Editing an antibody Fv against a DNA polymerase beta domain protein from Spirosoma

The target is a region of a DNA polymerase beta domain protein from Spirosoma, and the binder is an antibody Fv made of a heavy-chain and a light-chain variable domain. Residue numbers run sequentially along each chain as shown.

Target sequence: MTDEQFLQAVKRQVCELDPQAEVWLFGSRARGDARDDSDWDFFVLTDKPVNWTYKRQLRDHLYDVGFNTNHIISTIIQSTKDVPFLAATDLYQNVMDEGKRL

Starting binder sequence: VH: EVQLVESGGGLVQPGGSLRLSCAASGFTISDYHMHWVRQAPGKGLEWVASIDPGSDDTSYADSVKGRFTISADTSKNTAYLQMNSLRAEDTAVYYCARDGHYDPVNVDGFAYWGQGTLVTVSS VL: DIQMTQSPSSLSASVGDRVTITCRASQSISDDLAWYQQKPGKAPKLLIYSIYILLSGVPSRFSGSRSGTDFTLTISSLQPEDFATYYCQQNDFESSTFGQGTKVEIK

The predicted pose of the binder on its target:
């Protein structure tokens, strides 16, 4: 599975749970300076309530993709309603500056 | 203003029981997860139990399963920790904490803590 | 059970030093990792949640990062008020684990 096929599989699985979610790749994989064993970091924005149930459902949707590729999938899940606060954070600025929207 | 006030700590014999209370103000506990965390004298933090008062879902650390029960009374806006079969190693300051989900920003951590109440288990 | 192992257990540093504290998970964990500061006689104070995100009001000299199962808290330029004990926490509603703590002392 190519990196692009992997990213499309991740987006497809997120969208099966949450069709309107925004999914961004960030971190070293988005910058192009990743090692082979680097994490695959995703930032997810959702209109749904961000609670333990939602996070578990998202993790379950991504389990097979991560397992079948031996990729470490890391997700940061935030509410779209929190973007005004997040916009001031280094994380959000880095995602928007260096990330790849899927 | 969010406040959490623990009470009910004290001295108890091994095998005894205590009930801790966490009185919440400034928010409605059914909208948040509530937690108990303890700290033995001179030691680190140990998570004890969690409850979602809206659904009554609960979870416990292995060290307390079967002996401790977390509960909530939403009409009193109060969480409780019933501690039975107490052991010397249960001696600690017990903190009540609330997560920061949905307030005003969704924060995935224990954003609010009480002052703690001391439980001493000794013969 | 997930174990969270902090290192070092203590360190001595001077004002202005860059300080790095590492927390290692015994297995792959959820992305709900938080960092807390605690001063003697006080309840813990949340600094960072979701690995990277500073709680409102936390100074920008604090930052969080991740590499696999290793999580790092960095204080870029230590201030007098930063001498405290720091804890990581893996938080999953079904279970939660704190690291053993790292005491940061004045040199």

The structures here are computed models, and every statement about binding rests on computed interface scores rather than on experiments.

The first design makes two edits to the starting binder, heavy-chain D108R and light-chain D31E. Where they are made, this binder's predicted affinity slips sharply, so the starting binder remains the best design so far. Heavy-chain Asp108 sits in CDR-H3, where it forms a salt bridge with target Lys55. Arg108 instead hydrogen-bonds to the backbone of target Val50 and lies against Lys55, a residue of the same charge. Light-chain Asp31, in CDR-L1, rests on target Thr75 and Ile76; Glu31 keeps those contacts and adds a salt bridge with Lys55. Light-chain Asp92 also picks up a salt bridge with target Arg59. The likely problem is the positive charge brought up to Lys55, though the paired edits can't be separated.

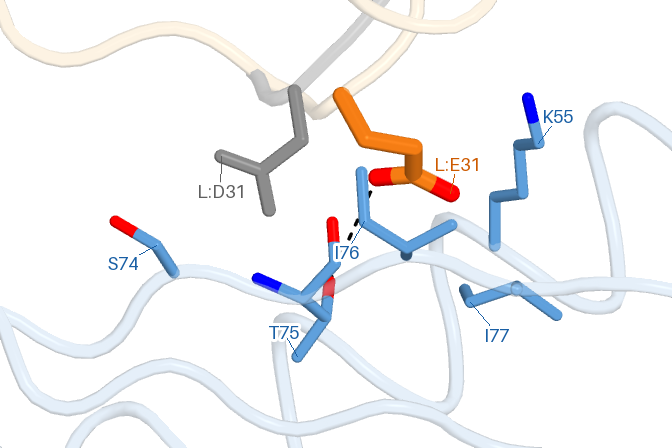
Close-up of light-chain D31E beside target Lys55, Ser74, Thr75, Ile76 and Ile77, with the old side chain in gray, the new one in orange and the target's residues in blue. Only one of the repeated predictions is pictured each time, with dashes for its possible hydrogen bonds; the text goes by what most predictions agree on, which may be fewer bonds.

The next design edits CDR-L2 twice, with light-chain Y52P and L54I. Introduced into the best design so far, the pair produces a large predicted loss in binding to the target, and neither edit is kept. Before the change, light-chain Tyr52 lies against target Phe26, Ile76 and Leu91, a greasy patch, while light-chain Leu54 only grazes target Phe85. With both edits in place, the model no longer places the binder reliably, so there are no new contacts to read. A reasonable inference is that proline, small and without an aromatic ring, can't replace what Tyr52 offers this patch. L54I looks the milder change, but nothing here tests it alone.

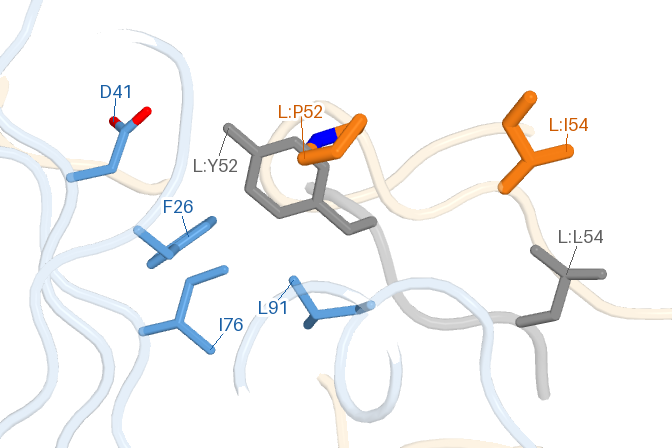
Close-up of light-chain Y52P and L54I beside target Phe26, Asp41, Ile76 and Leu91.

Three edits come together in the following design: heavy-chain H33Y, light-chain S30D and light-chain D31F. With them, binding comes out stronger than for the best design so far, by prediction, and all three are carried forward. Heavy-chain His33, in CDR-H1, has no steady contact with the target, whereas Tyr33 packs against target Trp52 and hydrogen-bonds to its backbone. In CDR-L1, light-chain Ser30 leans on target Arg59; Asp30 adds a salt bridge with that arginine, touches Ser74 and hydrogen-bonds to the backbone of Thr75. Phe31 spreads over target Phe26, Asp41, Ser74, Thr75 and Ile76. There are costs too, including the salt bridge between light-chain Asp32 and Lys55. An acid facing Arg59 is plain charge pairing and plausibly helps, but the gain belongs to the three edits jointly.

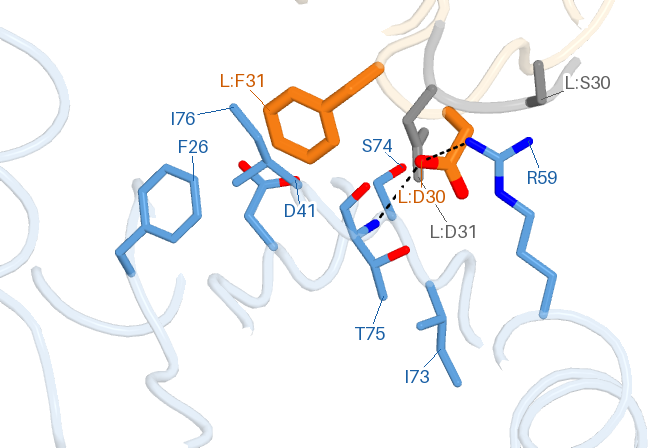
Close-up of light-chain S30D and D31F beside target Phe26, Asp41, Arg59, Ile73, Ser74, Thr75 and Ile76.

Now the edits are heavy-chain D57S, in CDR-H2, and light-chain F31S, which revisits the position just changed. Here's my read on the pair: probably a gain in affinity, as far as the model can tell, and both join the best design so far. Heavy-chain residue 57 has no steady target contact as either aspartate or serine, so the contacts say nothing about its part. At light-chain position 31, the broad packing of Phe31 is given up, and Ser31 hydrogen-bonds to target Ser74 and to the backbone of Thr75. Nearby, light-chain Asp32 regains its salt bridge with Lys55, and light-chain Asp30 gains a hydrogen bond to Thr75. Light-chain Arg66, a framework residue, loses a salt bridge with target Asp41. My inference is that a small polar side chain suits the polar Ser74 and Thr75.

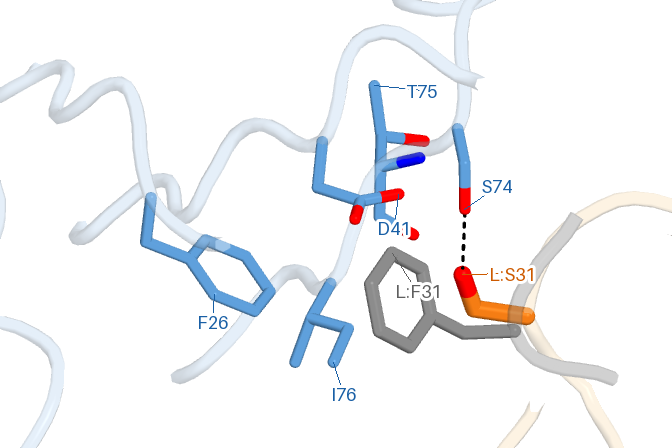
Close-up of light-chain F31S beside target Phe26, Asp41, Ser74, Thr75 and Ile76.

The next edits are light-chain Y52M, in CDR-L2, and light-chain F93W, in CDR-L3. As a variant of the best design so far, this one is a much weaker binder of the target by prediction, and it is set aside. The direct contacts look surprisingly healthy. Met52 still covers target Ile76 and Leu91 and also reaches Phe26, while Trp93 stays on target Trp52 as Phe93 did. The losses lie around them: light-chain Ser31 exchanges its hydrogen bond to Ser74 for one to Arg59, light-chain Ile53 comes off Phe85, and the backbone hydrogen bond from heavy-chain Pro104 to target Lys81 disappears. These shifts hint at a disturbed fit, but they don't account for the size of the drop.

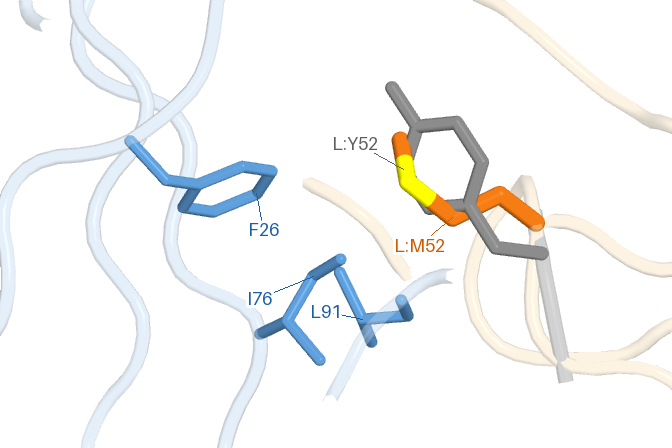
Close-up of light-chain Y52M beside target Phe26, Ile76 and Leu91.

Light-chain I53Y and F93Y are the edits in this design. Where they are made, this binder's predicted affinity slips by a large margin, and the best design so far is unchanged. Light-chain Ile53, in CDR-L2, nestles among target Gln78, Phe85, Leu86 and Leu91. Tyr53 touches Ile76 and Leu91 instead, giving up the rest. In CDR-L3, Phe93 rests on target Trp52, but Tyr93 has no steady contact. The binder as a whole also settles into a shifted pose, in which the backbone hydrogen bond of heavy-chain Asn106 moves from target Asp82 to Gln78. Perhaps the bulkier, more polar tyrosine fits poorly where isoleucine sat, although the shift makes it hard to assign blame to either edit.

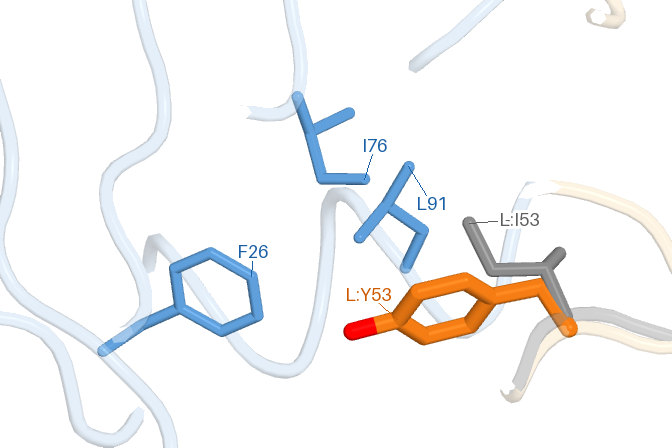
Close-up of light-chain I53Y beside target Phe26, Ile76 and Leu91, with the old binder laid onto the new pose.

Attention returns to CDR-L1 with light-chain S31D, paired with light-chain E94D in CDR-L3. Introduced into the best design so far, these edits produce a predicted loss in binding to the target, and they are not kept. Asp94 holds the same salt bridge with target Arg56 that Glu94 has. At position 31, serine's hydrogen bonds to Ser74 and to the backbone of Thr75 give way to a salt bridge with Lys55, packing on Thr75 and Ile76, and a hydrogen bond to the backbone of Ile77. That seems a fair exchange on paper, so the contacts don't explain the result well. One possibility is that another acid beside light-chain Asp30 and Asp32 brings unwelcome like-charge repulsion.

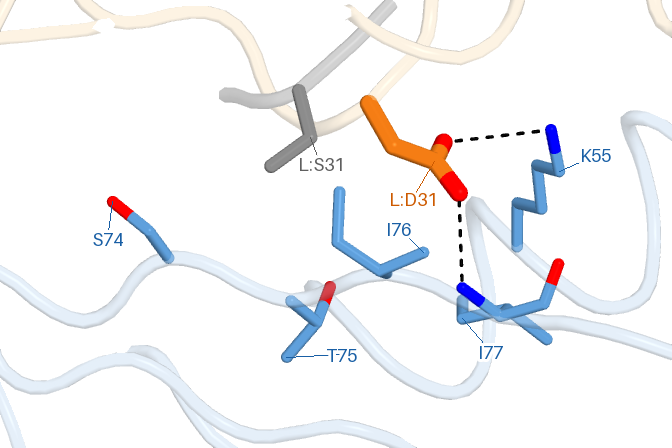
Close-up of light-chain S31D beside target Lys55, Ser74, Thr75, Ile76 and Ile77.

This design combines light-chain S50G, in CDR-L2, with light-chain D92N and F93P, both in CDR-L3. With these edits, binding comes out weaker than for the best design so far in the model, and none is carried forward. Residue 50 only skims the target either way, near Ile76. Asp92 skims Trp52 and Arg56, and Asn92 skims Trp52 alone. Pro93 still sits against Trp52, as Phe93 does, but without an aromatic ring to offer that tryptophan, which may be part of the cost. Elsewhere, light-chain Ile53 comes off Gln78 and light-chain Ser31 swaps Ser74 for Arg59. With so many edits together, no single cause stands out.

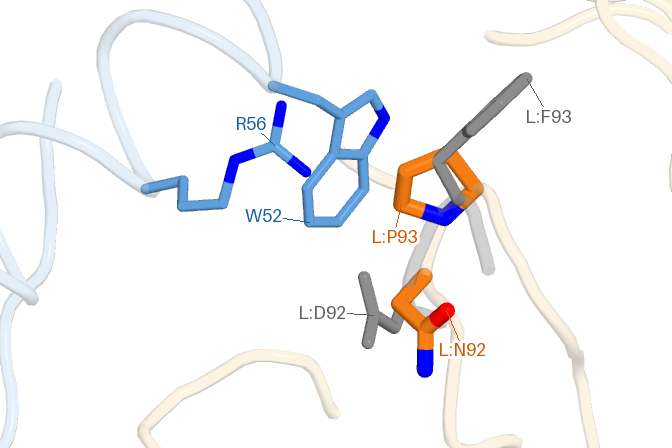
Close-up of light-chain D92N and F93P beside target Trp52 and Arg56.

Heavy-chain N106M, in CDR-H3, and light-chain D30L, in CDR-L1, come next. Here's my read on the pair: probably a large loss in affinity, going by the prediction, so the best design so far stands. Met106 behaves much like Asn106, packing on target Val50 and keeping the hydrogen bond to Asp82, which comes from the binder's backbone rather than its side chain. Position 30 changes far more. Asp30 has a salt bridge with Arg59 and hydrogen bonds to Thr75 and its backbone, while Leu30 merely lies on Arg59. Light-chain Asp92 forms a salt bridge with Arg59 in the new model, yet the prediction still falls. The likeliest reading is that an uncharged leucine can't pair with Arg59, although N106M isn't cleared by this test.

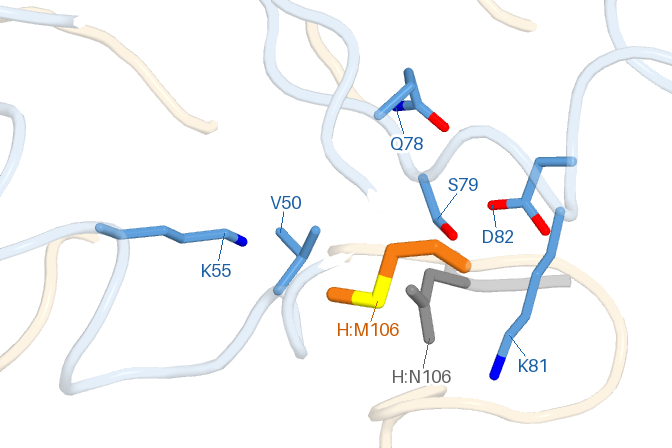
Close-up of heavy-chain N106M beside target Val50, Lys55, Gln78, Ser79, Lys81 and Asp82.

The edits here are heavy-chain Y33W and light-chain D32N. As a variant of the best design so far, this is predicted to be a far weaker binder of the target, and it goes no further. In CDR-H1, Trp33 packs on target Trp52 just as Tyr33 does. In CDR-L1, light-chain Asp32 touches Trp52 and forms salt bridges with Lys55 and Arg59; Asn32 has no steady contact at all. Asparagine is close to aspartate in size but carries no charge, so the lost pairing with two basic residues is the probable reason, with the caveat that Y33W came along too.

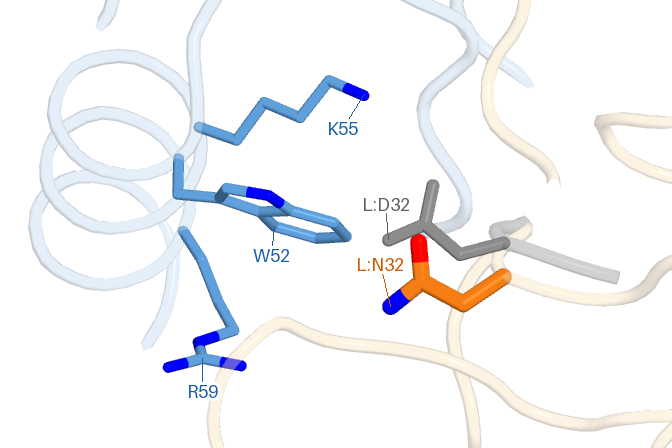
Close-up of light-chain D32N beside target Trp52, Lys55 and Arg59.

Another triple follows: heavy-chain D103W and D108T, both in CDR-H3, with light-chain D32T. Where these are made, this binder's predicted affinity slips severely, and the best design so far keeps its place. Heavy-chain Asp103 only brushes target Lys81, but heavy-chain Asp108 is in a salt bridge with Lys55, and light-chain Asp32 pairs with both Lys55 and Arg59. The edited binder can't be placed with any certainty, so its contacts can't be compared. Since threonine has no charge, losing the acids that face Lys55 is a sensible suspect, but the bulky Trp103 can't be ruled out.

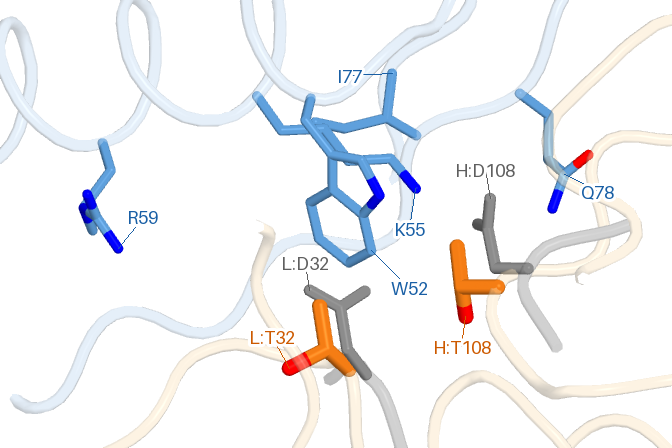
Close-up of heavy-chain D108T and light-chain D32T beside target Trp52, Lys55, Arg59, Ile77 and Gln78.

In this design the edits are heavy-chain P104G, in CDR-H3, and light-chain N91Y, in CDR-L3. Introduced into the best design so far, they produce a predicted gain in binding to the target, and both are carried forward. The contacts would not have suggested it. Pro104 makes a backbone hydrogen bond to target Lys81, whereas Gly104 only brushes Asp82. Asn91 packs on Trp52, whereas Tyr91 merely skims Lys55. On a simple tally the interface gives something up, so the reason for the improvement isn't visible here, and the two edits can't be told apart.

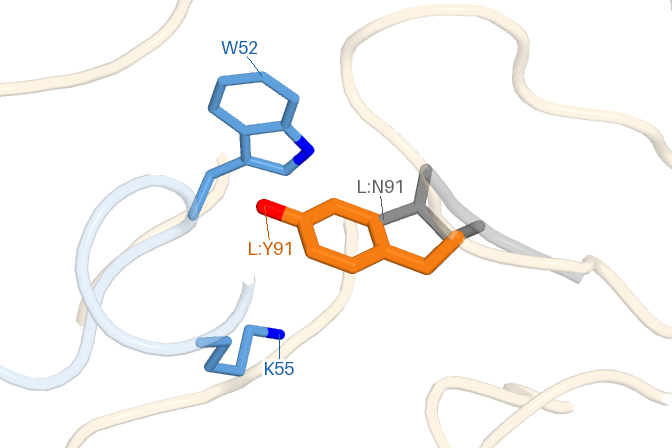
Close-up of light-chain N91Y beside target Trp52 and Lys55.

Light-chain Y52M returns, this time beside light-chain D92L. With the two edits, binding comes out weaker than for the best design so far, again as a prediction, and neither is kept. Tyr52 covers target Ile76 and Leu91, but Met52 holds only Leu91. Asp92 grazes Trp52, and Leu92 grazes Arg59 instead. Light-chain Phe93 also loses its packing on Trp52, while light-chain Arg66 gains a salt bridge with Asp41. Methionine is greasy but not aromatic, which may make it a poorer cover for this patch. Both designs carrying Y52M are predicted to do worse, each with a different partner edit.

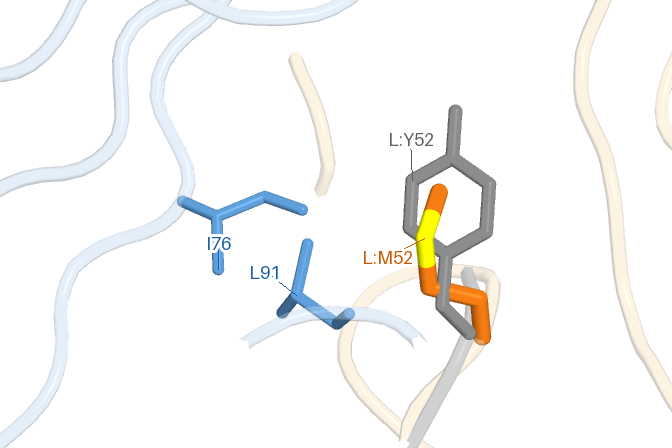
Close-up of light-chain Y52M beside target Ile76 and Leu91.

The next pair is light-chain L54F, in CDR-L2, and light-chain E94Q, in CDR-L3. Here's my read on it: probably a loss in affinity, according to the model, so the best design so far is retained. Very little moves. Residue 54 grazes target Phe85 as either leucine or phenylalanine, and residue 94 grazes Arg56 as either glutamate or glutamine. Light-chain Ile53 even gains packing on Leu86. E94Q does remove a negative charge near a basic residue, which could matter, but the contacts themselves leave the drop unexplained.

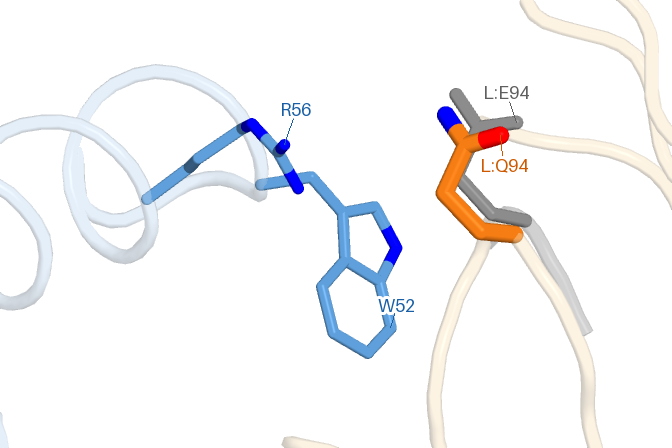
Close-up of light-chain E94Q beside target Trp52 and Arg56.

Light-chain Y91D and E94Y both fall in CDR-L3. As a variant of the best design so far, this one is predicted to be an equally effective binder of the target, and with no advantage to show, it isn't adopted. Tyr91 only skims Lys55, while Asp91 packs on Trp52. Glu94 only skims Arg56, while Tyr94 packs on it. The added contacts bring no predicted benefit, perhaps because moving the acid from 94 to 91 leaves the overall charge much the same.

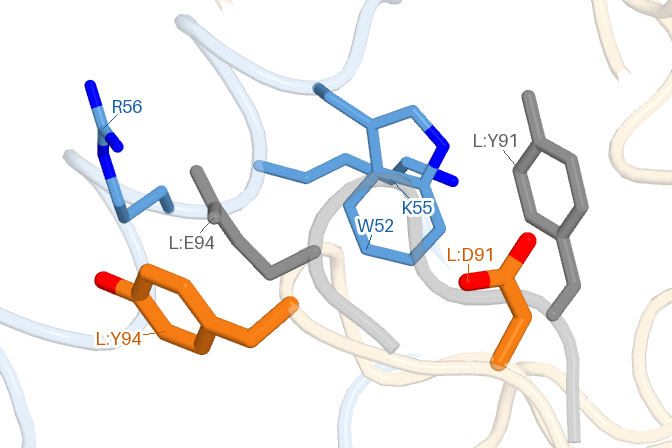
Close-up of light-chain Y91D and E94Y beside target Trp52, Lys55 and Arg56.

The overall best is therefore the design that took in heavy-chain P104G and light-chain N91Y. Relative to the starting binder it carries heavy-chain H33Y, D57S and P104G, and light-chain S30D, D31S and N91Y. It is predicted to bind far better than the start, with a confidently modelled interface.

Best binder sequence: VH: EVQLVESGGGLVQPGGSLRLSCAASGFTISDYYMHWVRQAPGKGLEWVASIDPGSDSTSYADSVKGRFTISADTSKNTAYLQMNSLRAEDTAVYYCARDGHYDGVNVDGFAYWGQGTLVTVSS VL: DIQMTQSPSSLSASVGDRVTITCRASQSIDSDLAWYQQKPGKAPKLLIYSIYILLSGVPSRFSGSRSGTDFTLTISSLQPEDFATYYCQQYDFESSTFGQGTKVEIK

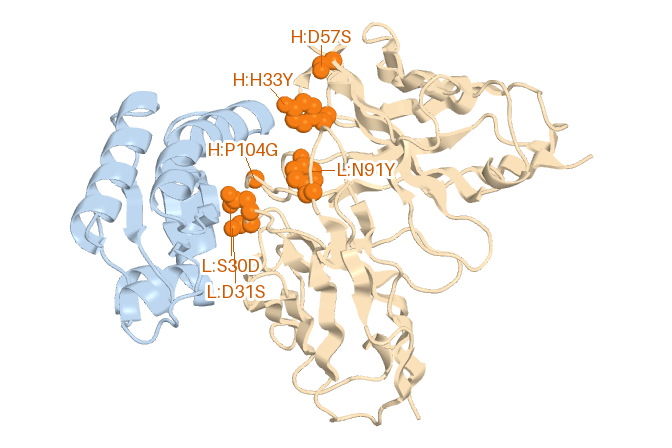
The whole complex, with the target in pale blue, the binder in pale orange, and the side chains that differ from the start as orange spheres.

What does this target want from a binder? Above all, the predictions favor acids facing its basic residues. Light-chain Asp30 and Asp32 and heavy-chain Asp108 pair with Lys55 and Arg59, and every design that replaces one of these aspartates with a neutral or basic residue is predicted to do far worse, though always with other edits alongside. More acid isn't automatically better: at light-chain position 31, between two aspartates, the small polar serine is favored over aspartate, and it also follows phenylalanine in a design that improves.

The greasy patch around Ile76, Phe85 and Leu91 favors light-chain Tyr52 and Ile53; proline or methionine at 52, and tyrosine at 53, all appear in weaker designs. Target Trp52 favors an aromatic neighbor, with Phe93 on the light chain and Tyr33 on the heavy chain, and the changes tried at 93 all come with losses. Light-chain position 91 looks tolerant, and 94 less clearly so. Heavy-chain Val105 and light-chain Arg66 also touch the target in the best design, on Phe85 and Asp82 and on Asp39 and Ser74 respectively, but neither was varied, so their importance remains open. The things to avoid are positive charge near Lys55, the loss of the acids facing Lys55 and Arg59, and the assumption that a longer list of contacts means a better predicted binder.